Designing a minibinder against a bacterial phosphoesterase

The site on this bacterial phosphoesterase poses a mixed chemical problem: its strands present aromatic and aliphatic side chains among lysines and acidic residues. A 74-residue binder must cover the greasy parts while leaving polar groups with partners or with water. All structures and binding effects here, however believable, are computed rather than measured.

Target: MLGRLIVTADVHGRYATWQVIRSMVKKDDILVVAGDLFDTRYGRLGPDFRPQTIKEEATALGDRFHYVYGNCDVPAFCPGYHYELEFTYSGINILLIHGHAPIANLPRHTNLVIQGHTHVPKLEKKEKFVHFNPGSLAVPRVKAFTYGIVENNRATLMDFTTNTPLFWIDL

Starting binder: MSLLDKVLILAYMGKDSLDKILNSKDGRPLHLFDPETGKIYEVRARENKDGTITFYLKDKETKEITEYTVPKPQ

Each variant is compared with the reference, the best design so far, which is initially the starting binder. Substitutions are always in the binder.

Variant 1. Binder loop residue Ser17 grazes target Glu124, and Ser24 rests on target Lys125. What do S17F and S24M do together? Result: The variant ranks far worse, with no reliable binding pose. Larger hydrophobic groups may suit this charged patch poorly, though neither substitution is tested alone.

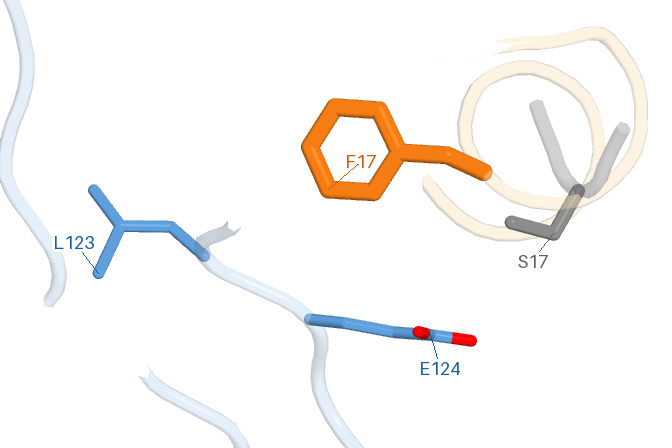
S17F overlaid on the reference pose near target Leu123 and Glu124, with the old side chain gray, the new one orange and target residues blue. In every panel, a dashed line is a polar contact in that particular model; the discussion ignores those that don't recur across predictions.

Variant 2. Phe33, in the binder's first strand, lies against target Thr164, Pro165 and Trp168 and forms a backbone hydrogen bond with Leu166. How does F33L compare? Result: Predicted binding is much weaker, and no dependable pose emerges. Leucine keeps the same backbone groups, so the broad aromatic ring is probably what is missed.

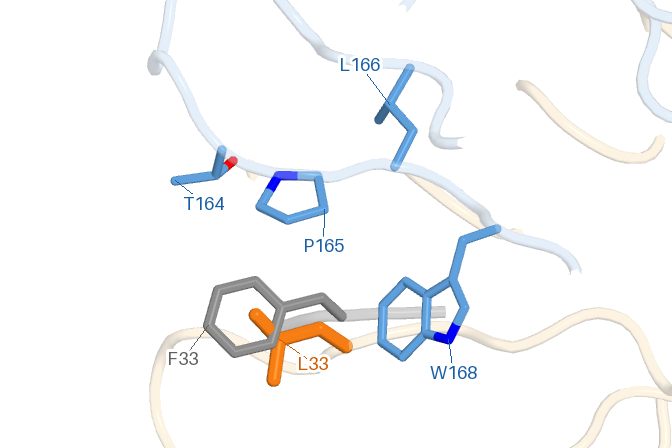
F33L beside target Thr164, Pro165, Leu166 and Trp168.

Variant 3. In the same binder strand, Leu32 sits against target Phe167. What follows from L32R? Result: The substitution is predicted to destabilize the complex severely, leaving its arrangement uncertain. Burying a charge against a nonpolar ring is the likely cost.

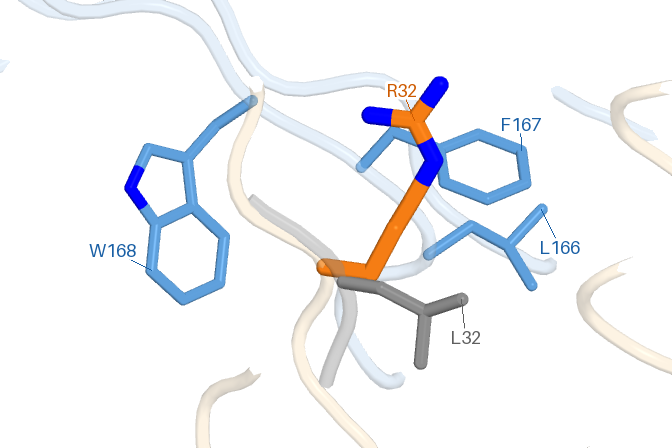
L32R overlaid on the reference pose near target Leu166, Phe167 and Trp168.

Variant 4. Binder Ser17 and Ser24 still border target Glu124 and Lys125. How do S17N and S24P fare? Result: The ranking is essentially unchanged, and the reference stays. Asn17 packs against Glu124 and hydrogen-bonds to it, while Pro24 only brushes Lys125. The gain and loss may cancel, or the new bond may merely replace one to water.

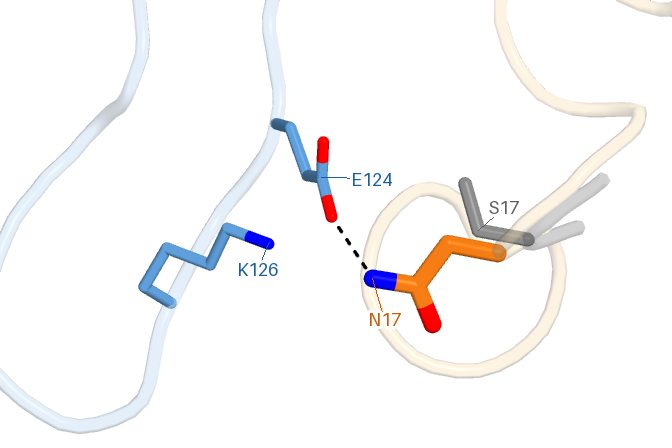
S17N near target Glu124 and Lys126.

Variant 5. Binder strand residue His31 packs against target Trp168 and hydrogen-bonds to it through both backbone and side chain. What happens with H31M? Result: It ranks better and becomes the reference. Met31 keeps the backbone bond and the packing, and binder Arg28 now leans on target Leu171. A flexible, nonpolar chain against the indole may make up for the lost side-chain bond.

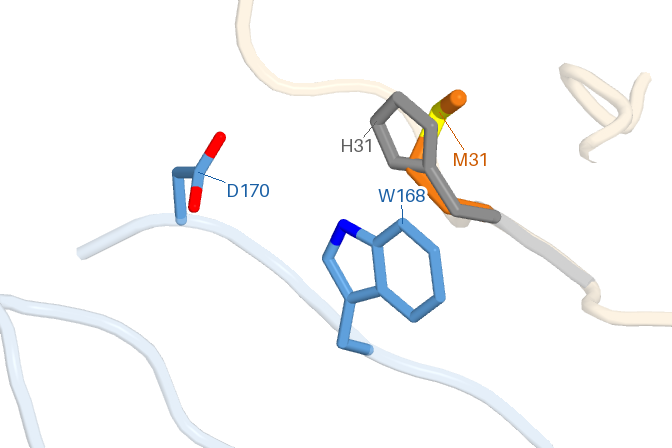
H31M beside target Trp168 and Asp170.

Variant 6. Ile21, in the binder's second helix, touches target Glu124, and loop residue Pro35 touches target Thr164. What is the effect of I21V with P35T? Result: Predicted binding is stronger, and both substitutions are carried forward. Val21 still meets Glu124, Thr35 adds a hydrogen bond to Thr164, and binder Arg28 loses its packing on Leu171. A small polar residue may suit the neighboring threonine, but the contributions cannot be separated.

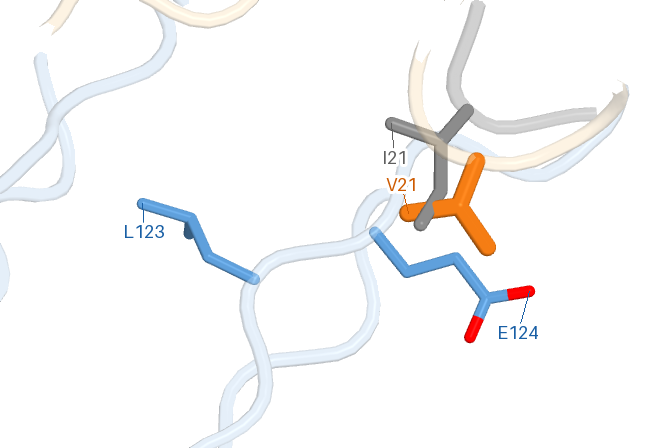
I21V near target Leu123 and Glu124.

Variant 7. Ile40, in the binder's second strand, rests on target Trp168. Where does I40M rank? Result: It ranks worse. Met40 still reaches Trp168, but binder Leu30 loses contact with target Phe167. Branched isoleucine may hold the strand and its packing more firmly.

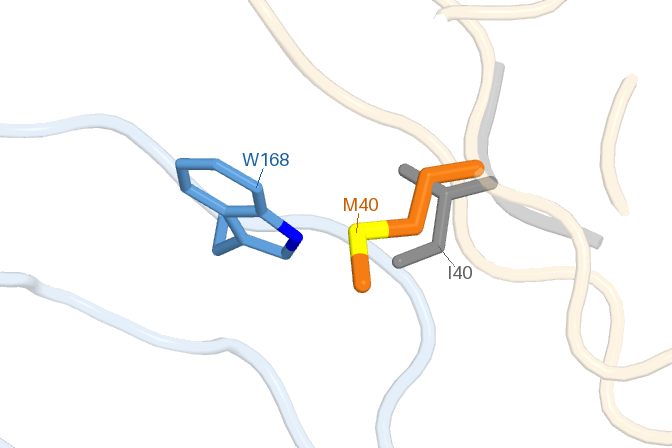
I40M beside target Trp168.

Variant 8. Binder Met1 touches target Leu166, Asp26 forms a salt bridge with target Lys125, and Leu32 meets target Phe167. What comes of M1L, D26N and L32F? Result: The variant ranks far worse and has no trustworthy pose. Asparagine cannot form the salt bridge, and phenylalanine may crowd Phe167, but any of the substitutions could be responsible.

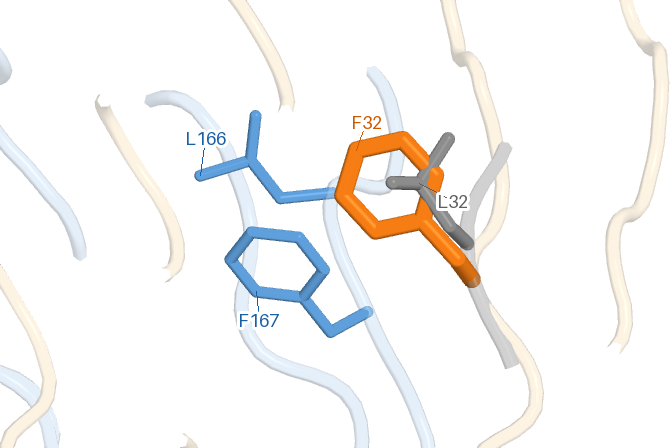
L32F overlaid on the reference pose near target Leu166 and Phe167.

Variant 9. Leu10, in the binder's first helix, lies against target Phe167, while Val21 touches target Glu124. How do L10H and V21I affect the complex? Result: They are predicted to destabilize it greatly, and no clear pose remains. Because the starting binder accommodates Ile21, polar histidine in the hydrophobic cluster is the likelier cause.

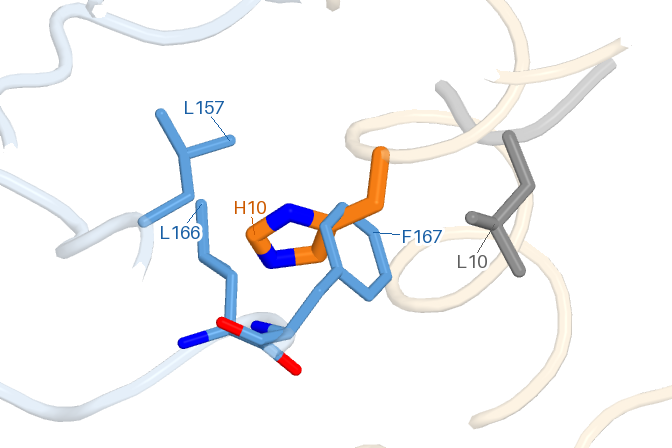
L10H overlaid on the reference pose near target Leu157, Leu166 and Phe167.

Variant 10. Binder Met1 and Leu32 cover target Leu166 and Phe167, respectively. What do M1R and L32I bring? Result: Predicted binding is far weaker. Arg1 leaves Leu166 for a salt bridge with target Asp159 and a hydrogen bond to the Lys143 backbone, while Ile32 still touches Phe167. Binder Lys20 nears the like-charged target Lys126, and binder Arg28 loses its hydrogen bond to Leu171. The new polar contacts apparently cannot offset these changes.

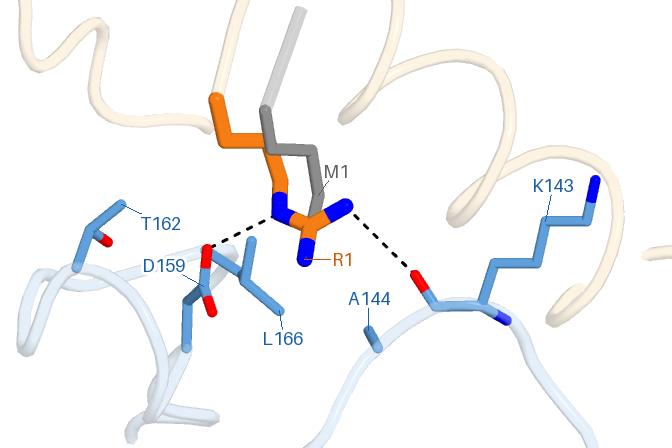
M1R among target Lys143, Ala144, Asp159, Thr162 and Leu166.

Variant 11. Binder Val21 packs against target Glu124. What difference does V21A make? Result: The two rank about level, so Val21 stays. Alanine still reaches Glu124, and binder Arg28 shifts its packing from Lys125 to Leu171. Bulk seems to matter little here.

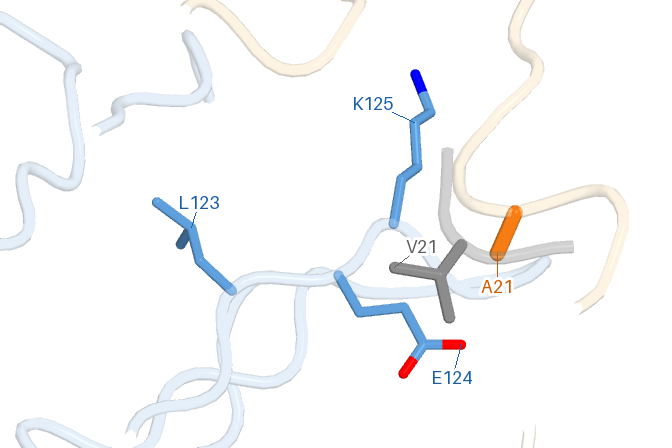
V21A near target Leu123, Glu124 and Lys125.

Variant 12. Binder Met1 contacts target Leu166, and Lys6, in the first helix, lies across Leu166 and Phe167. How do M1I and K6G perform? Result: The pair ranks far worse, without a credible pose. Glycine removes lysine's hydrocarbon stem and tends to loosen helices, though Ile1 may share the blame.

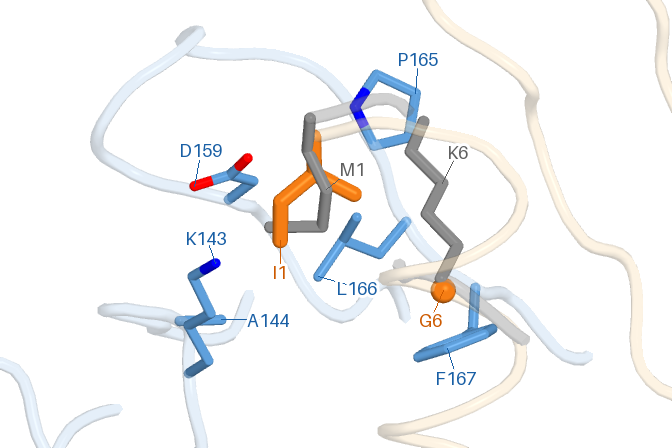
M1I and K6G near target Lys143, Asp159, Leu166 and Phe167.

Variant 13. Binder Leu10 meets target Phe167, and loop residue Leu30 spans target Leu123, Phe167 and Ile169. What is expected of L10Q with L30K? Result: A large destabilization is predicted, with no settled pose. Both put polar groups against a greasy surface, probably shedding water without finding new partners.

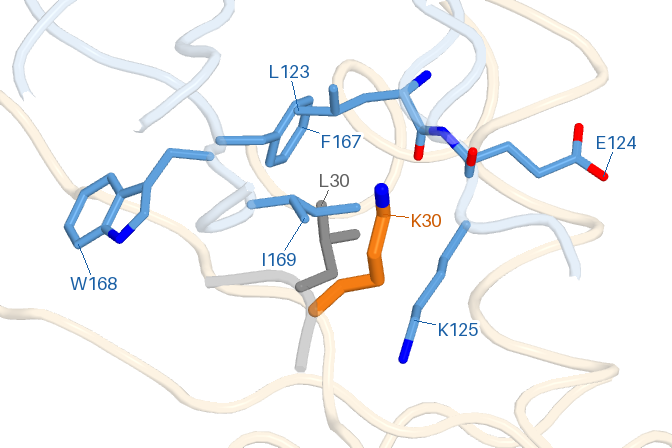
L30K overlaid on the reference pose near target Leu123, Phe167 and Ile169.

Variant 14. Tyr12, in the binder's first helix, touches target Val120 and Val142; binder Val21 meets Glu124; and Met31 packs and pairs its backbone with Trp168. What happens with Y12E, V21A and M31H? Result: The variant ranks better, and all three enter the reference. Glu12 touches only Val142, Ala21 still meets Glu124, and His31 regains its side-chain hydrogen bond to Trp168. Since V21A alone is neutral and M31H reverses an earlier gain, Y12E is a plausible contributor, but it is not isolated and its contacts offer no explanation.

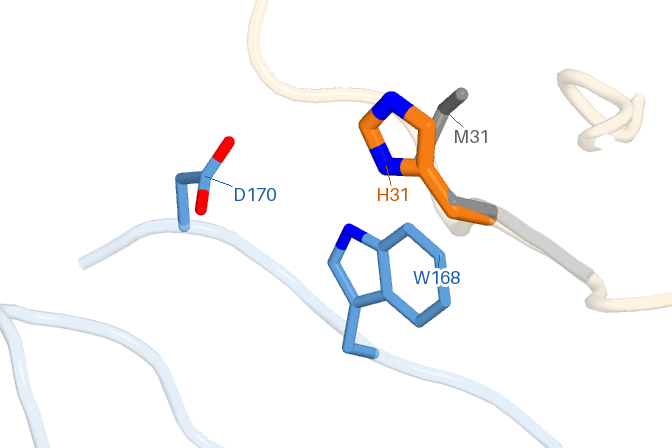
M31H beside target Trp168 and Asp170.

Variant 15. Binder Met1 rests on target Leu166, and Ile40 on target Trp168. How does M1I combine with I40F? Result: Predicted binding is much weaker. Ile1 touches Ala144 as well as Leu166, Phe40 stays on Trp168, and binder Asp5 gains a salt bridge with target Lys143. However, binder His31 loses its side-chain bond to Trp168 and Leu30 leaves Ile169. The larger ring may disturb the strand's fit, although M1I also appears in another poorly ranked variant.

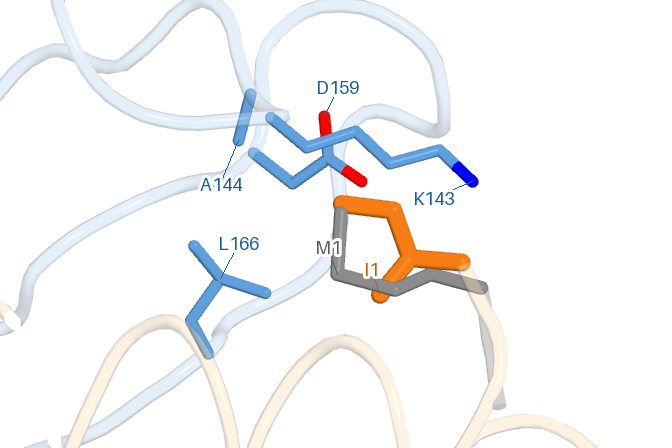
M1I among target Lys143, Ala144, Asp159 and Leu166.

Variant 16. Leu18, in the binder's second helix, has no lasting target contact, while Thr35 packs against and hydrogen-bonds to target Thr164. What do L18A and T35S do? Result: They are predicted to stabilize the complex and are both kept. Ala18 also lacks steady contact, Ser35 touches Thr164 without the hydrogen bond, and binder Leu30 loses Phe167. The contacts do not explain the gain, but that hydrogen bond appears dispensable.

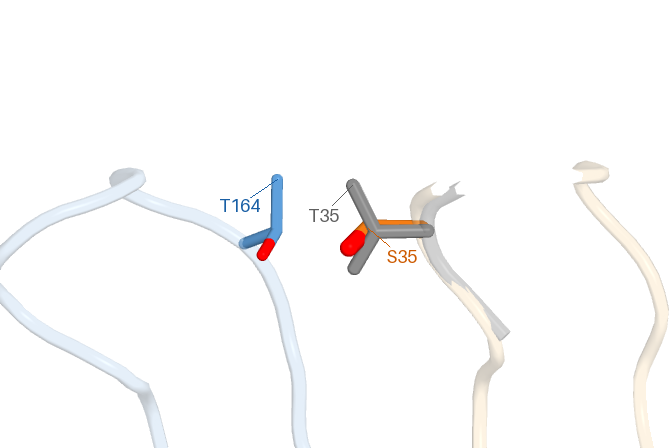
T35S beside target Thr164.

Variant 17. In the binder's loop, Ser24 now has no steady target contact, Pro29 skims target Trp168 and Ile169, and Leu30 lies against Leu123 and Ile169. Where do S24P, P29K and L30V leave the design? Result: It ranks worse, so the reference stands. Pro24 and binder Arg28 pack on target Lys125, Lys29 remains marginal, and Val30 trades Leu123 and Ile169 for Phe167. Valine's shorter reach or the loss of proline's rigidity at position 29 could be responsible.

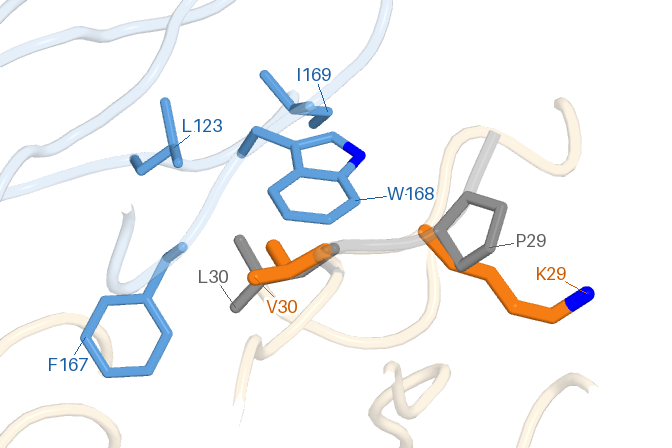
L30V and P29K near target Leu123, Phe167, Trp168 and Ile169.

The best design overall is variant 16, which differs from the start by Y12E, L18A, I21A and P35S. It ranks far better than the starting binder, and its interface is predicted with confidence.

Final binder: MSLLDKVLILAEMGKDSADKALNSKDGRPLHLFDSETGKIYEVRARENKDGTITFYLKDKETKEITEYTVPKPQ

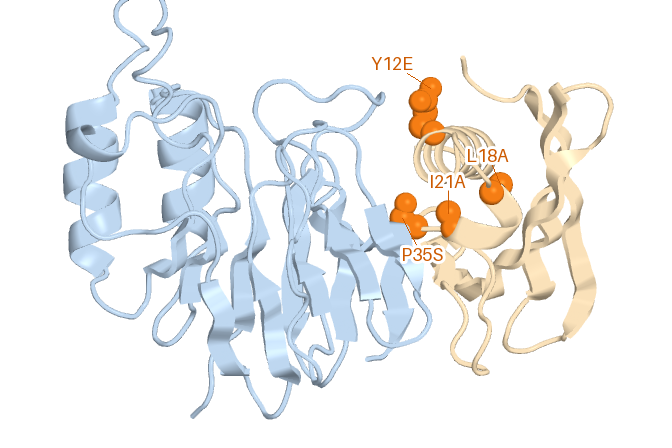
The final complex, with the target pale blue, the binder pale orange and side chains that differ from the start shown as orange spheres.

What does this target want from a binder? The predictions favor a strand that pairs its backbone with target Leu166 and Trp168, surrounded by well-fitted nonpolar side chains. Binder Ile9, Leu10, Met13, Leu32 and the stem of Lys6 enclose target Phe167, while Met1 covers Leu166 and Leu30 covers Leu123 and Ile169. Around target Trp168, they favor aromatic Phe33, branched Ile40 and either histidine or methionine at position 31. The best design also keeps the salt bridge from binder Asp26 to target Lys125, though its value is not tested alone.

At the rim, the predictions allow small residues at binder positions 21 and 35 and glutamate at 12. They disfavor charged or polar replacements for the leucines at 10, 30 and 32, trimming Phe33, and replacing Ile40, although several of these appear only in combination. Added hydrogen bonds and salt bridges do not reliably strengthen predicted binding, especially when the hydrophobic center is disturbed.